Engineer: The target is a MutS-like N-terminal domain-containing DNA mismatch repair protein from Bacteroides, possibly just one domain of it: MIELFDNLKNIYPDKIILLRIDNYYELYREDAKRASGVLHINALTRIVNDEDISVIRFHMQDLSRNLEKLVRGGLKVAIYDDKL

The starting binder is a nanobody: QVQLQESGGGLVQAGGSLRLSCAASGNTISKFVLGWYRQAPGKEREFVAGILISATNEADSVKGRFTISRDNAKNTVYLQMNSLKPEDTAVYYCAAFGAHPPSGYWGQGTQVTVSS

Folding the sequences together gives this model.
Amino acid sequence: MIELFDNLKNIYPDKIILLRIDNYYELYREDAKRASGVLHINALTRIVNDEDISVIRFHMQDLSRNLEKLVRGGLKVAIYDDKL
Amino acid sequence: QVQLQESGGGLVQAGGSLRLSCAASGNTISKFVLGWYRQAPGKEREFVAGILISATNEADSVKGRFTISRDNAKNTVYLQMNSLKPEDTAVYYCAAFGAHPPSGYWGQGTQVTVSS
């Protein structure tokens, strides 16, 4: 998953990536830290390959509300969702 | 379950062009995040170009000279390399990344050597 995120950032370096995982959207690394401040969602730490990675997640039903907050917060957003 | 095979590498003079191909088998790659990477001797592997559906980006060091593209009917991704420089000498790798399940596939690499 983190490898996919990193390569999405390579394609969209100036955007916050929302990655669909089951019924949730997740954000990683610096995207998680930036979005945490805008959404007021506490970031969790996940260890991947001995690296501490910041993660936030929210349920897909909250997408429209949270996307609006991110955009109004000045963030450009890309969504990777296999159901779109 | 995806196998990737690069081709099109070789020796070329500076200023020349090459087109790399990456043929995929085992599954369609149309929904994968696809990319080209390269690794020169003694250096870390670095991003060269990526494509998702129609969105593309190339690394700053190759922007304007290299172009990633794909042909879904042939299940193939390409890297058109123009105005080649000796510093482009490296092994070039094709990669494909998917979400469901989380997956990453790499080709075995093709050598590109650019001579003065």

Where does it sit?

Analyst: Against a helical stretch of the target carrying E3, L4, N7, L8, N10 and I11, with strand residue Y80 and loop residues M1, Y12 and D82 alongside. All three CDR loops take part, as do the binder's framework residues Y37 and F47. Numbering runs sequentially along each chain rather than by an antibody scheme. Every complex here is a model, and every binding outcome a prediction drawn from it.

Engineer: The first step changes the binder by G50Y/I51F/N57M/H100E. In CDR2, G50 and I51 graze target I11, while N57 lies against it and hydrogen-bonds to the target's N10 backbone. H100 in CDR3 hydrogen-bonds to target D82. What happens?

Analyst: It ranks far lower than the start, and no reliable docking emerges. Glutamate may repel D82, and methionine lacks asparagine's polar amide, but the changes cannot be judged separately.

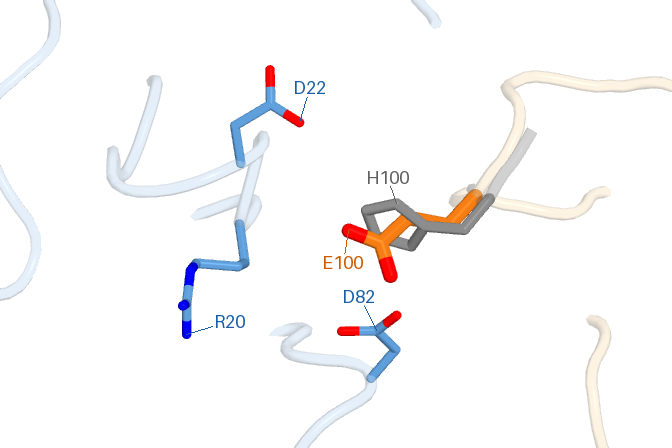
H100E overlaid on the earlier pose near R20, D22 and D82, with old side chains gray, new ones orange and target residues blue. In every panel, a dashed line is a polar contact in that particular model; the text counts only contacts that most of the models share.

Engineer: What about L52F/A99S/H100R? L52 in CDR2 and A99 in CDR3 both rest on target Y80, and H100 has its bond to D82.

Analyst: Predicted affinity rises, making this the current lead. F52 reaches target L8 as well as Y80, and S99 adds a hydrogen bond to D82. Those gains plausibly outweigh R100 losing its D82 bond and sitting near the target's like-charged K83, and binder P102 slipping off target M1.

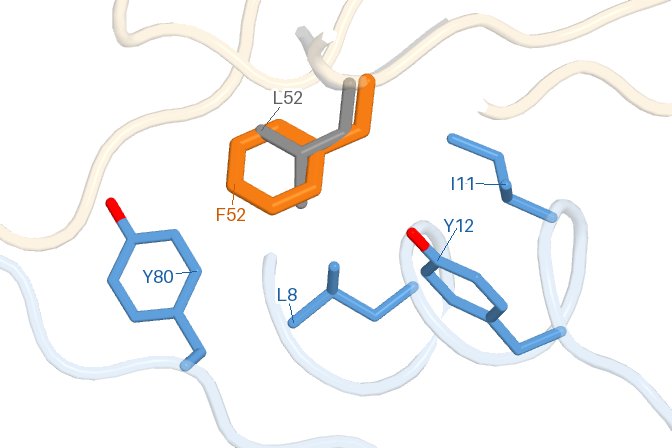
L52F with target L8, I11, Y12 and Y80.

Engineer: On that design, G50R/F52L/S99F. G50 skims target I11, F52 covers L8 and Y80, and S99 touches Y80 and bonds to D82.

Analyst: The calculation strongly disfavors it and cannot place the binder with confidence. The changes remove a ring and a hydroxyl that were making contacts, and may crowd position 50.

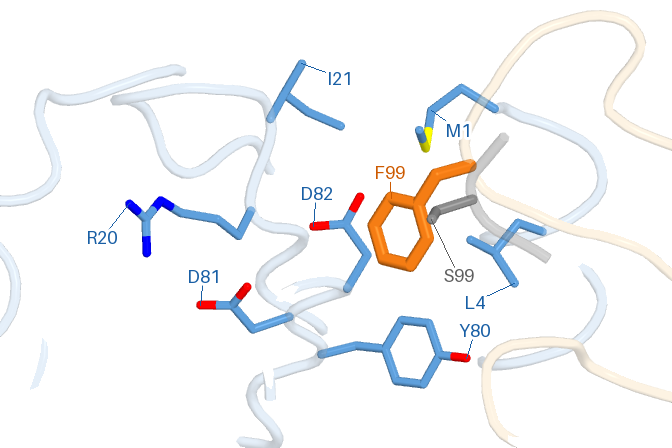
S99F among target residues including L4, R20, Y80 and D82.

Engineer: Next is G35I alone, in CDR1, where the glycine has no consistent target partner.

Analyst: It ranks higher and is carried forward. I35 settles against target N7, probably filling space that glycine leaves empty. That comes out ahead even though binder V33 loses contact with N7, F97 with L4, and S99 with Y80.

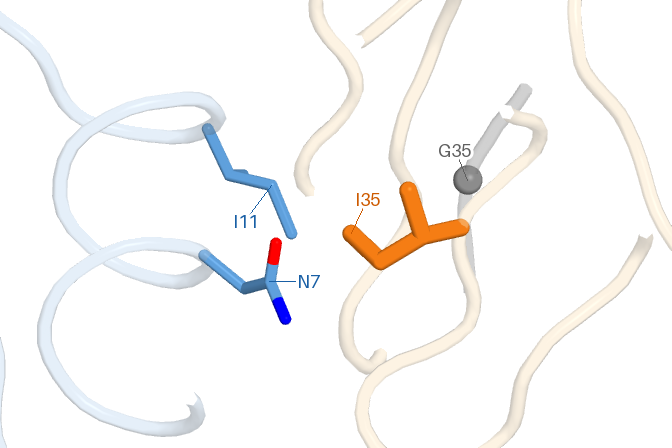
G35I beside target N7 and I11.

Engineer: And V33F/I35L/S103K? V33 in CDR1 nestles against target L4, L8 and Y80, I35 meets N7, and S103 in CDR3 brushes E3.

Analyst: That is far inferior by the score. F33 adds target I11, L35 keeps N7, and K103 finds no stable partner. New contacts appear elsewhere, including a salt bridge from binder R100 to target D82, but F52 leaves L8. Perhaps the bulkier residue at 33 disturbs the hydrophobic fit; extra contacts need not mean a better design.

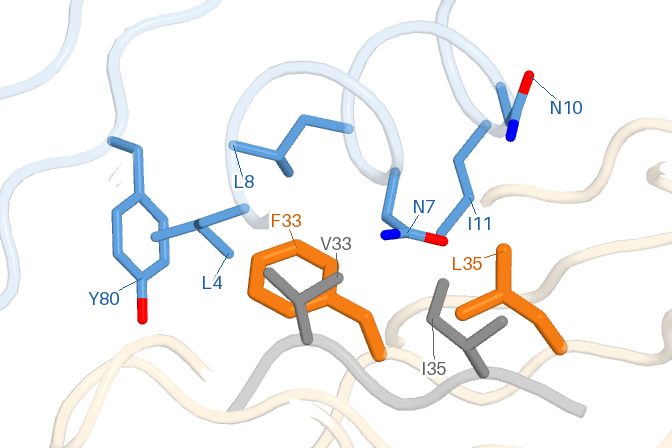
V33F/I35L with target L4, N7, L8, I11 and Y80.

Engineer: What does A55L do? This CDR2 alanine lies against target Y12.

Analyst: Predicted affinity falls sharply. Leucine still touches Y12, so the contacts do not explain the drop. The spot may only have room for a small side chain.

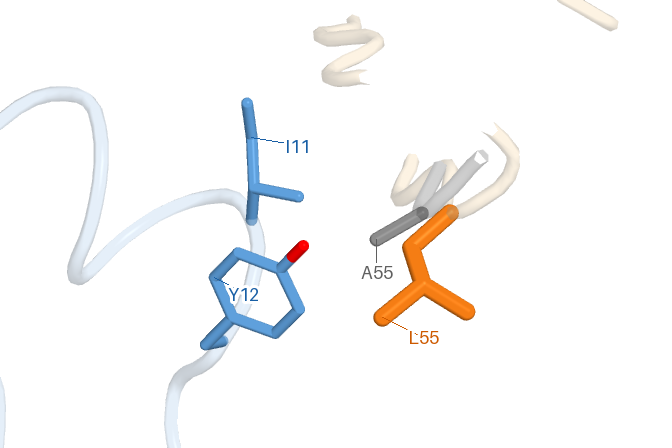
A55L next to target I11 and Y12.

Engineer: Then G50V/P102R/S103F. All three have only glancing contacts: G50 with target I11, P102 with M1 and E3, and S103 with E3.

Analyst: It is predicted to be severely damaging, with no dependable binding mode. Enlarging G50 is a suspect, as in earlier steps, but the CDR3 changes could contribute.

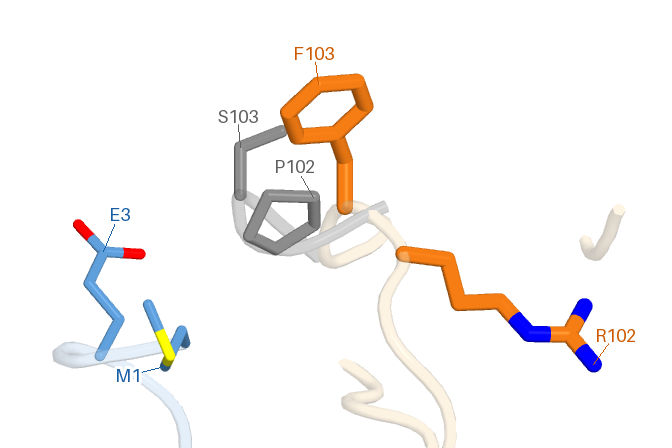
P102R/S103F superimposed on the earlier pose near target M1 and E3.

Engineer: How about T56H/F97Y/G98R/P102K? T56 in CDR2 grazes target I11. In CDR3, F97 leans on N7, G98 skims L4 and Y80, and P102 skims M1 and E3.

Analyst: The calculation favors it, and all four changes enter the current lead. Y97 lies against target E3 and hydrogen-bonds to it, while R98 lies along D82 and bonds to its backbone. H56 and K102 remain peripheral. Added positive charge may suit these acidic target residues, though no single change can take the credit.

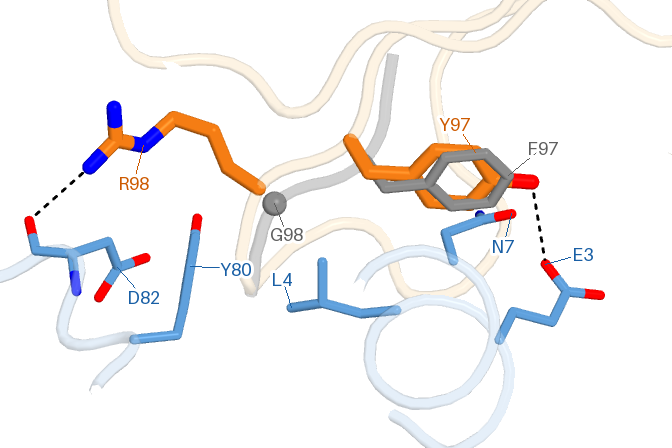
F97Y/G98R with target E3, L4, N7, Y80 and D82.

Engineer: From there, V33Y/H56Y/Y97V. V33 contacts target L4, L8 and Y80, H56 just reaches I11, and Y97 bonds to E3.

Analyst: This ranks far lower, and the docking becomes uncertain. A ring at 33 may again be too bulky, while valine at 97 gives up both reach and the hydrogen bond.

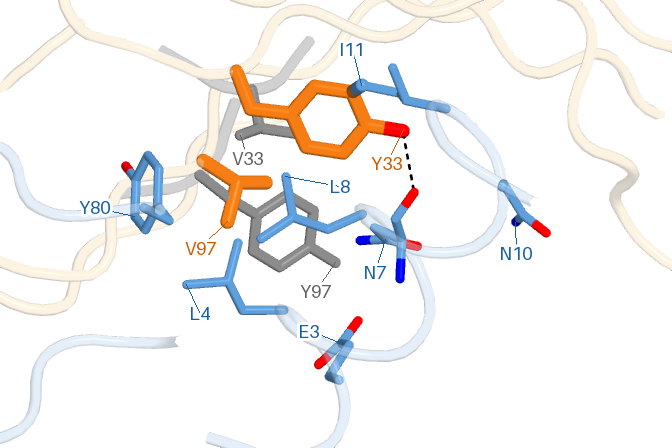
V33Y/Y97V with target E3, L4, N7, L8 and Y80.

Engineer: What about K102F by itself? The lysine has only faint contact with target M1 and E3.

Analyst: It is inferior by the score. F102 rests on M1, binder S99 gains contact with target Y80, and R100 meets D82. However, R98 loses its hold on D82. That loss, or the reduced positive charge near E3, may outweigh the gains.

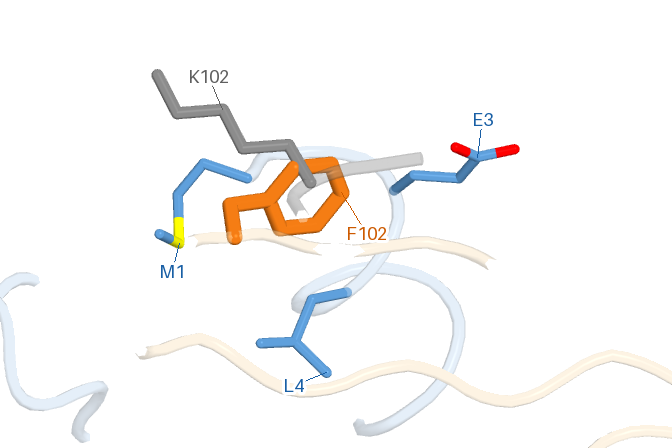
K102F near target M1, E3 and L4.

Engineer: Now I35L/F52M/Y97L. I35 sits against target N7, F52 now spans L8, Y12 and Y80, and Y97 bonds to E3.

Analyst: Predicted affinity falls a long way. L35 and M52 keep the same partners, and L97 touches E3, L4 and N7 without the hydrogen bond. Binder R98 even gains a salt bridge to target D82. The contacts offer little explanation; the shapes of the original side chains may matter.

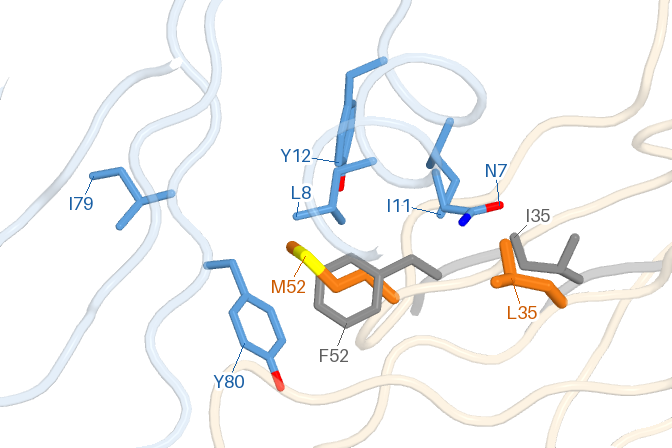
F52M/I35L with target N7, L8, I11, Y12 and Y80.

Engineer: And F32Y/F52A/Y97F? F32 in CDR1 has no regular partner, F52 covers target L8, Y12 and Y80, and Y97 has its E3 bond.

Analyst: The calculation disfavors it. Y32 only brushes Y80, and F97 touches E3 without bonding. A52 meets target I11 and Y12 but no longer L8 or Y80. That lost hydrophobic coverage is a plausible cost, despite a salt bridge forming between binder R98 and target D82.

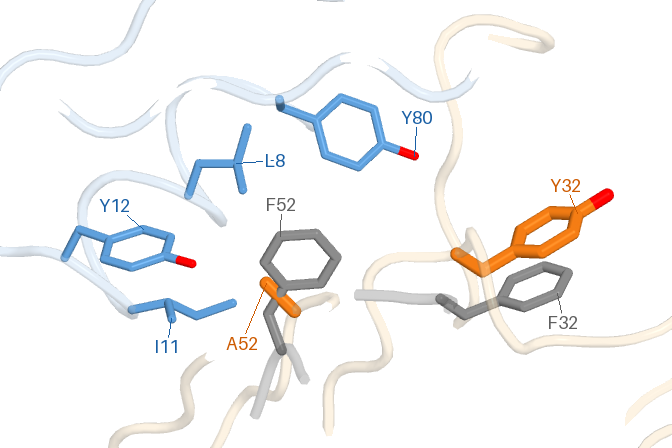
F52A/F32Y with target L8, I11, Y12 and Y80.

Engineer: The next step is V33S alone, replacing the valine against target L4, L8 and Y80.

Analyst: It ranks much lower, with no trustworthy placement. Serine is small and polar, so it probably leaves that hydrophobic patch poorly filled.

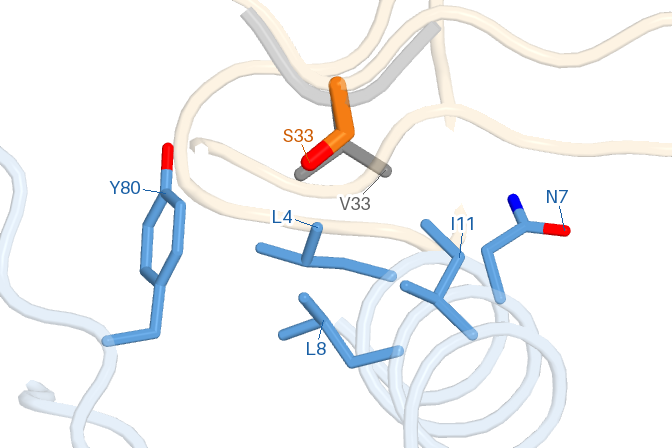
V33S overlaid on the earlier pose near target L4, L8 and Y80.

Engineer: What of G50F alone, where glycine skims target I11?

Analyst: That is predicted to be highly damaging, and no settled complex results. Here position 50 is isolated. The target helix probably passes too close to admit a large side chain, which would also fit the tyrosine, arginine and valine variants.

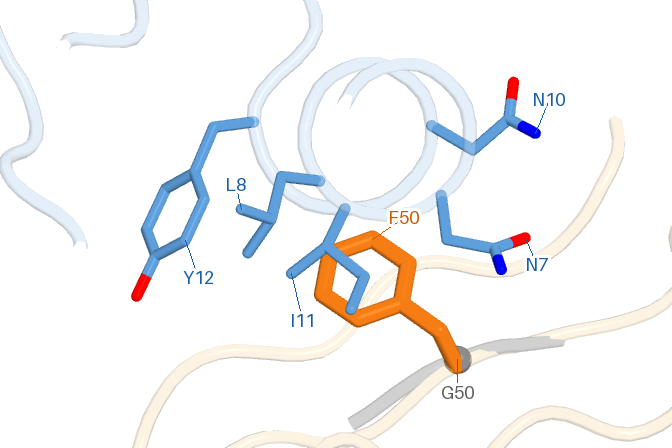
G50F mapped onto the earlier pose beside target N7, N10 and I11.

Engineer: Then G50M/F52Y/S99I. G50 is by target I11, F52 lies over L8, Y12 and Y80, and S99 hydrogen-bonds to D82.

Analyst: It is far inferior by the score and lacks a convincing binding mode. Crowding at 50 could suffice, and isoleucine cannot make serine's bond, so we learn little about tyrosine at 52.

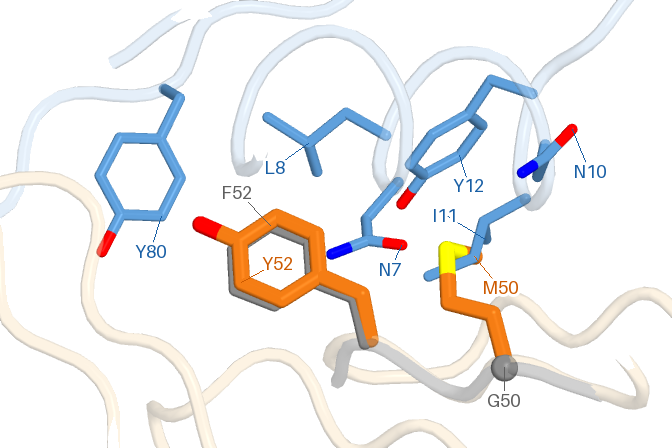
F52Y/G50M superimposed on the earlier pose with target L8, I11, Y12 and Y80.

Engineer: How does V33N/I35L/F52V fare? V33 and F52 share target L8 and Y80, and I35 meets N7.

Analyst: Predicted affinity drops steeply, and the binder's position is unresolved. Making 33 polar while shrinking 52 likely weakens the cover over one patch from both sides. The part played by I35L cannot be separated.

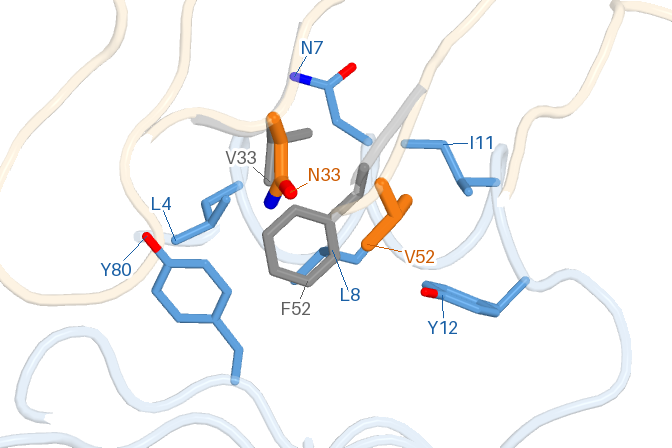
V33N/F52V overlaid on the earlier pose near target L4, L8, Y12 and Y80.

Engineer: What about N57L? The asparagine touches target I11 and hydrogen-bonds to the N10 backbone.

Analyst: The calculation heavily disfavors it and yields no credible docking. Leucine is similar in size but its side chain cannot hydrogen-bond, like the methionine tried earlier. That suggests the polar link to the target backbone is an anchor.

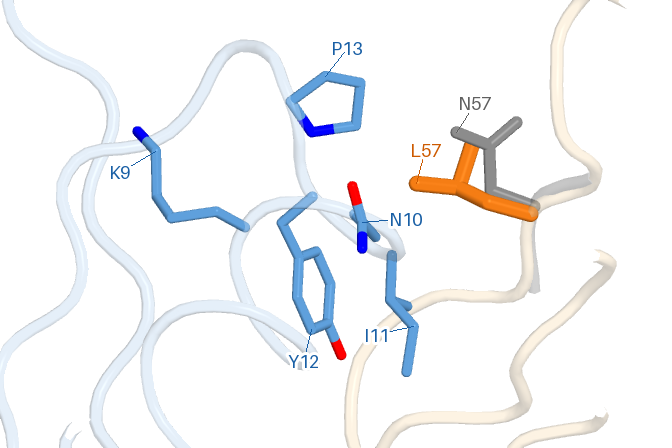
N57L mapped onto the earlier pose near target N10, I11 and P13.

Engineer: And Y97F alone, removing the hydroxyl from the tyrosine that bonds to target E3?

Analyst: It is predicted to be tolerated, ranking about level, so the current lead keeps Y97. F97 rests against target E3 and N7. The hydrogen bond seems dispensable, which points to the other changes in F32Y/F52A/Y97F as the source of that loss.

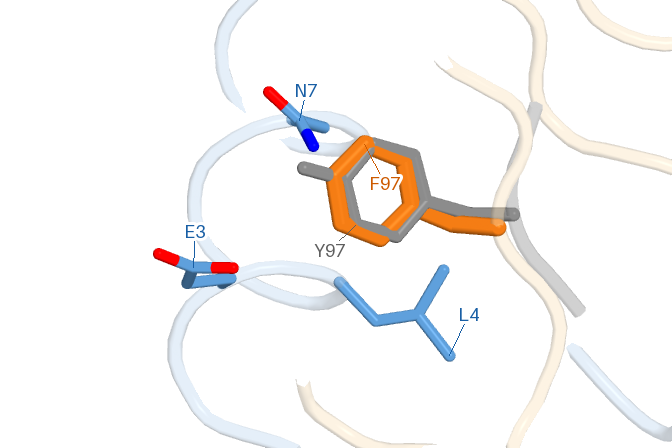
Y97F with target E3, L4 and N7.

Engineer: What does V33K do to the valine's place against target L4, L8 and Y80?

Analyst: It ranks far lower, and no clear binding arrangement is found. Lysine would bring a long, charged side chain into a hydrophobic patch. Taken with the other replacements, this suggests position 33 needs to be both compact and nonpolar.

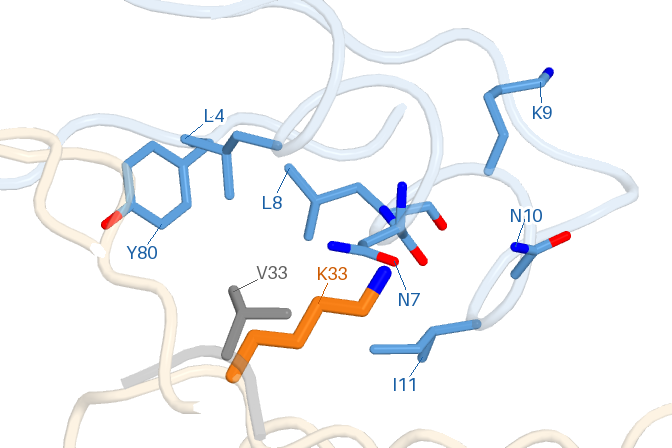
V33K overlaid on the earlier pose among target L4, N7, L8 and Y80.

Engineer: Which design comes out best overall?

Analyst: The one carrying G35I/L52F/T56H/F97Y/G98R/A99S/H100R/P102K. It ranks far higher than the start, with moderate confidence in its predicted interface. Its sequence is: QVQLQESGGGLVQAGGSLRLSCAASGNTISKFVLIWYRQAPGKEREFVAGIFISAHNEADSVKGRFTISRDNAKNTVYLQMNSLKPEDTAVYYCAAYRSRPKSGYWGQGTQVTVSS

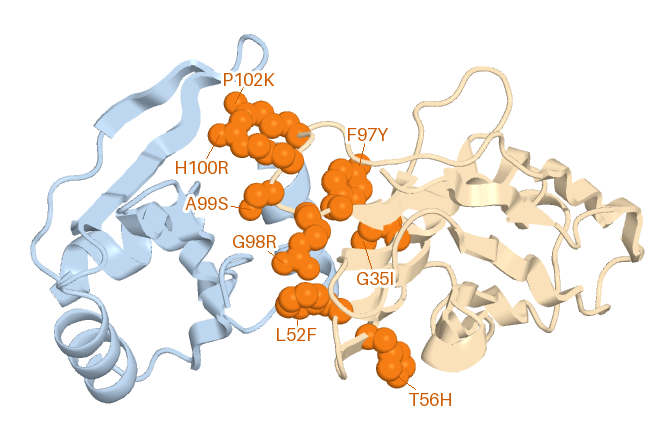
The whole final complex, with the target pale blue, the binder pale orange and side chains that differ from the start as orange spheres.

Engineer: So what does this target want from a binder?

Analyst: The predictions favor hydrophobic cover over target L4, L8, Y12 and Y80, supplied by a compact valine at binder position 33, phenylalanine at 52 and a small alanine at 55. Along the helix, they favor isoleucine at 35 against target N7, glycine at 50, and asparagine at 57 bonding to the N10 backbone. The binder's Y37 bonds to target N7 and its F47 rests on N10, though neither is varied.

Near the target's acidic residues, either tyrosine or phenylalanine at 97 suits E3, while binder R98 and S99 hydrogen-bond to D82. Both arrive with other changes, so their individual worth is less certain.

The predictions argue against bulk at 50 or 55, polar or charged residues at 33, leucine at 57 and phenylalanine in place of K102. Rings at 33, leucine at 35 and smaller residues at 52 also fare poorly, but only in combinations. Throughout, side chains that appear to fit the available space do better than those that merely add contacts.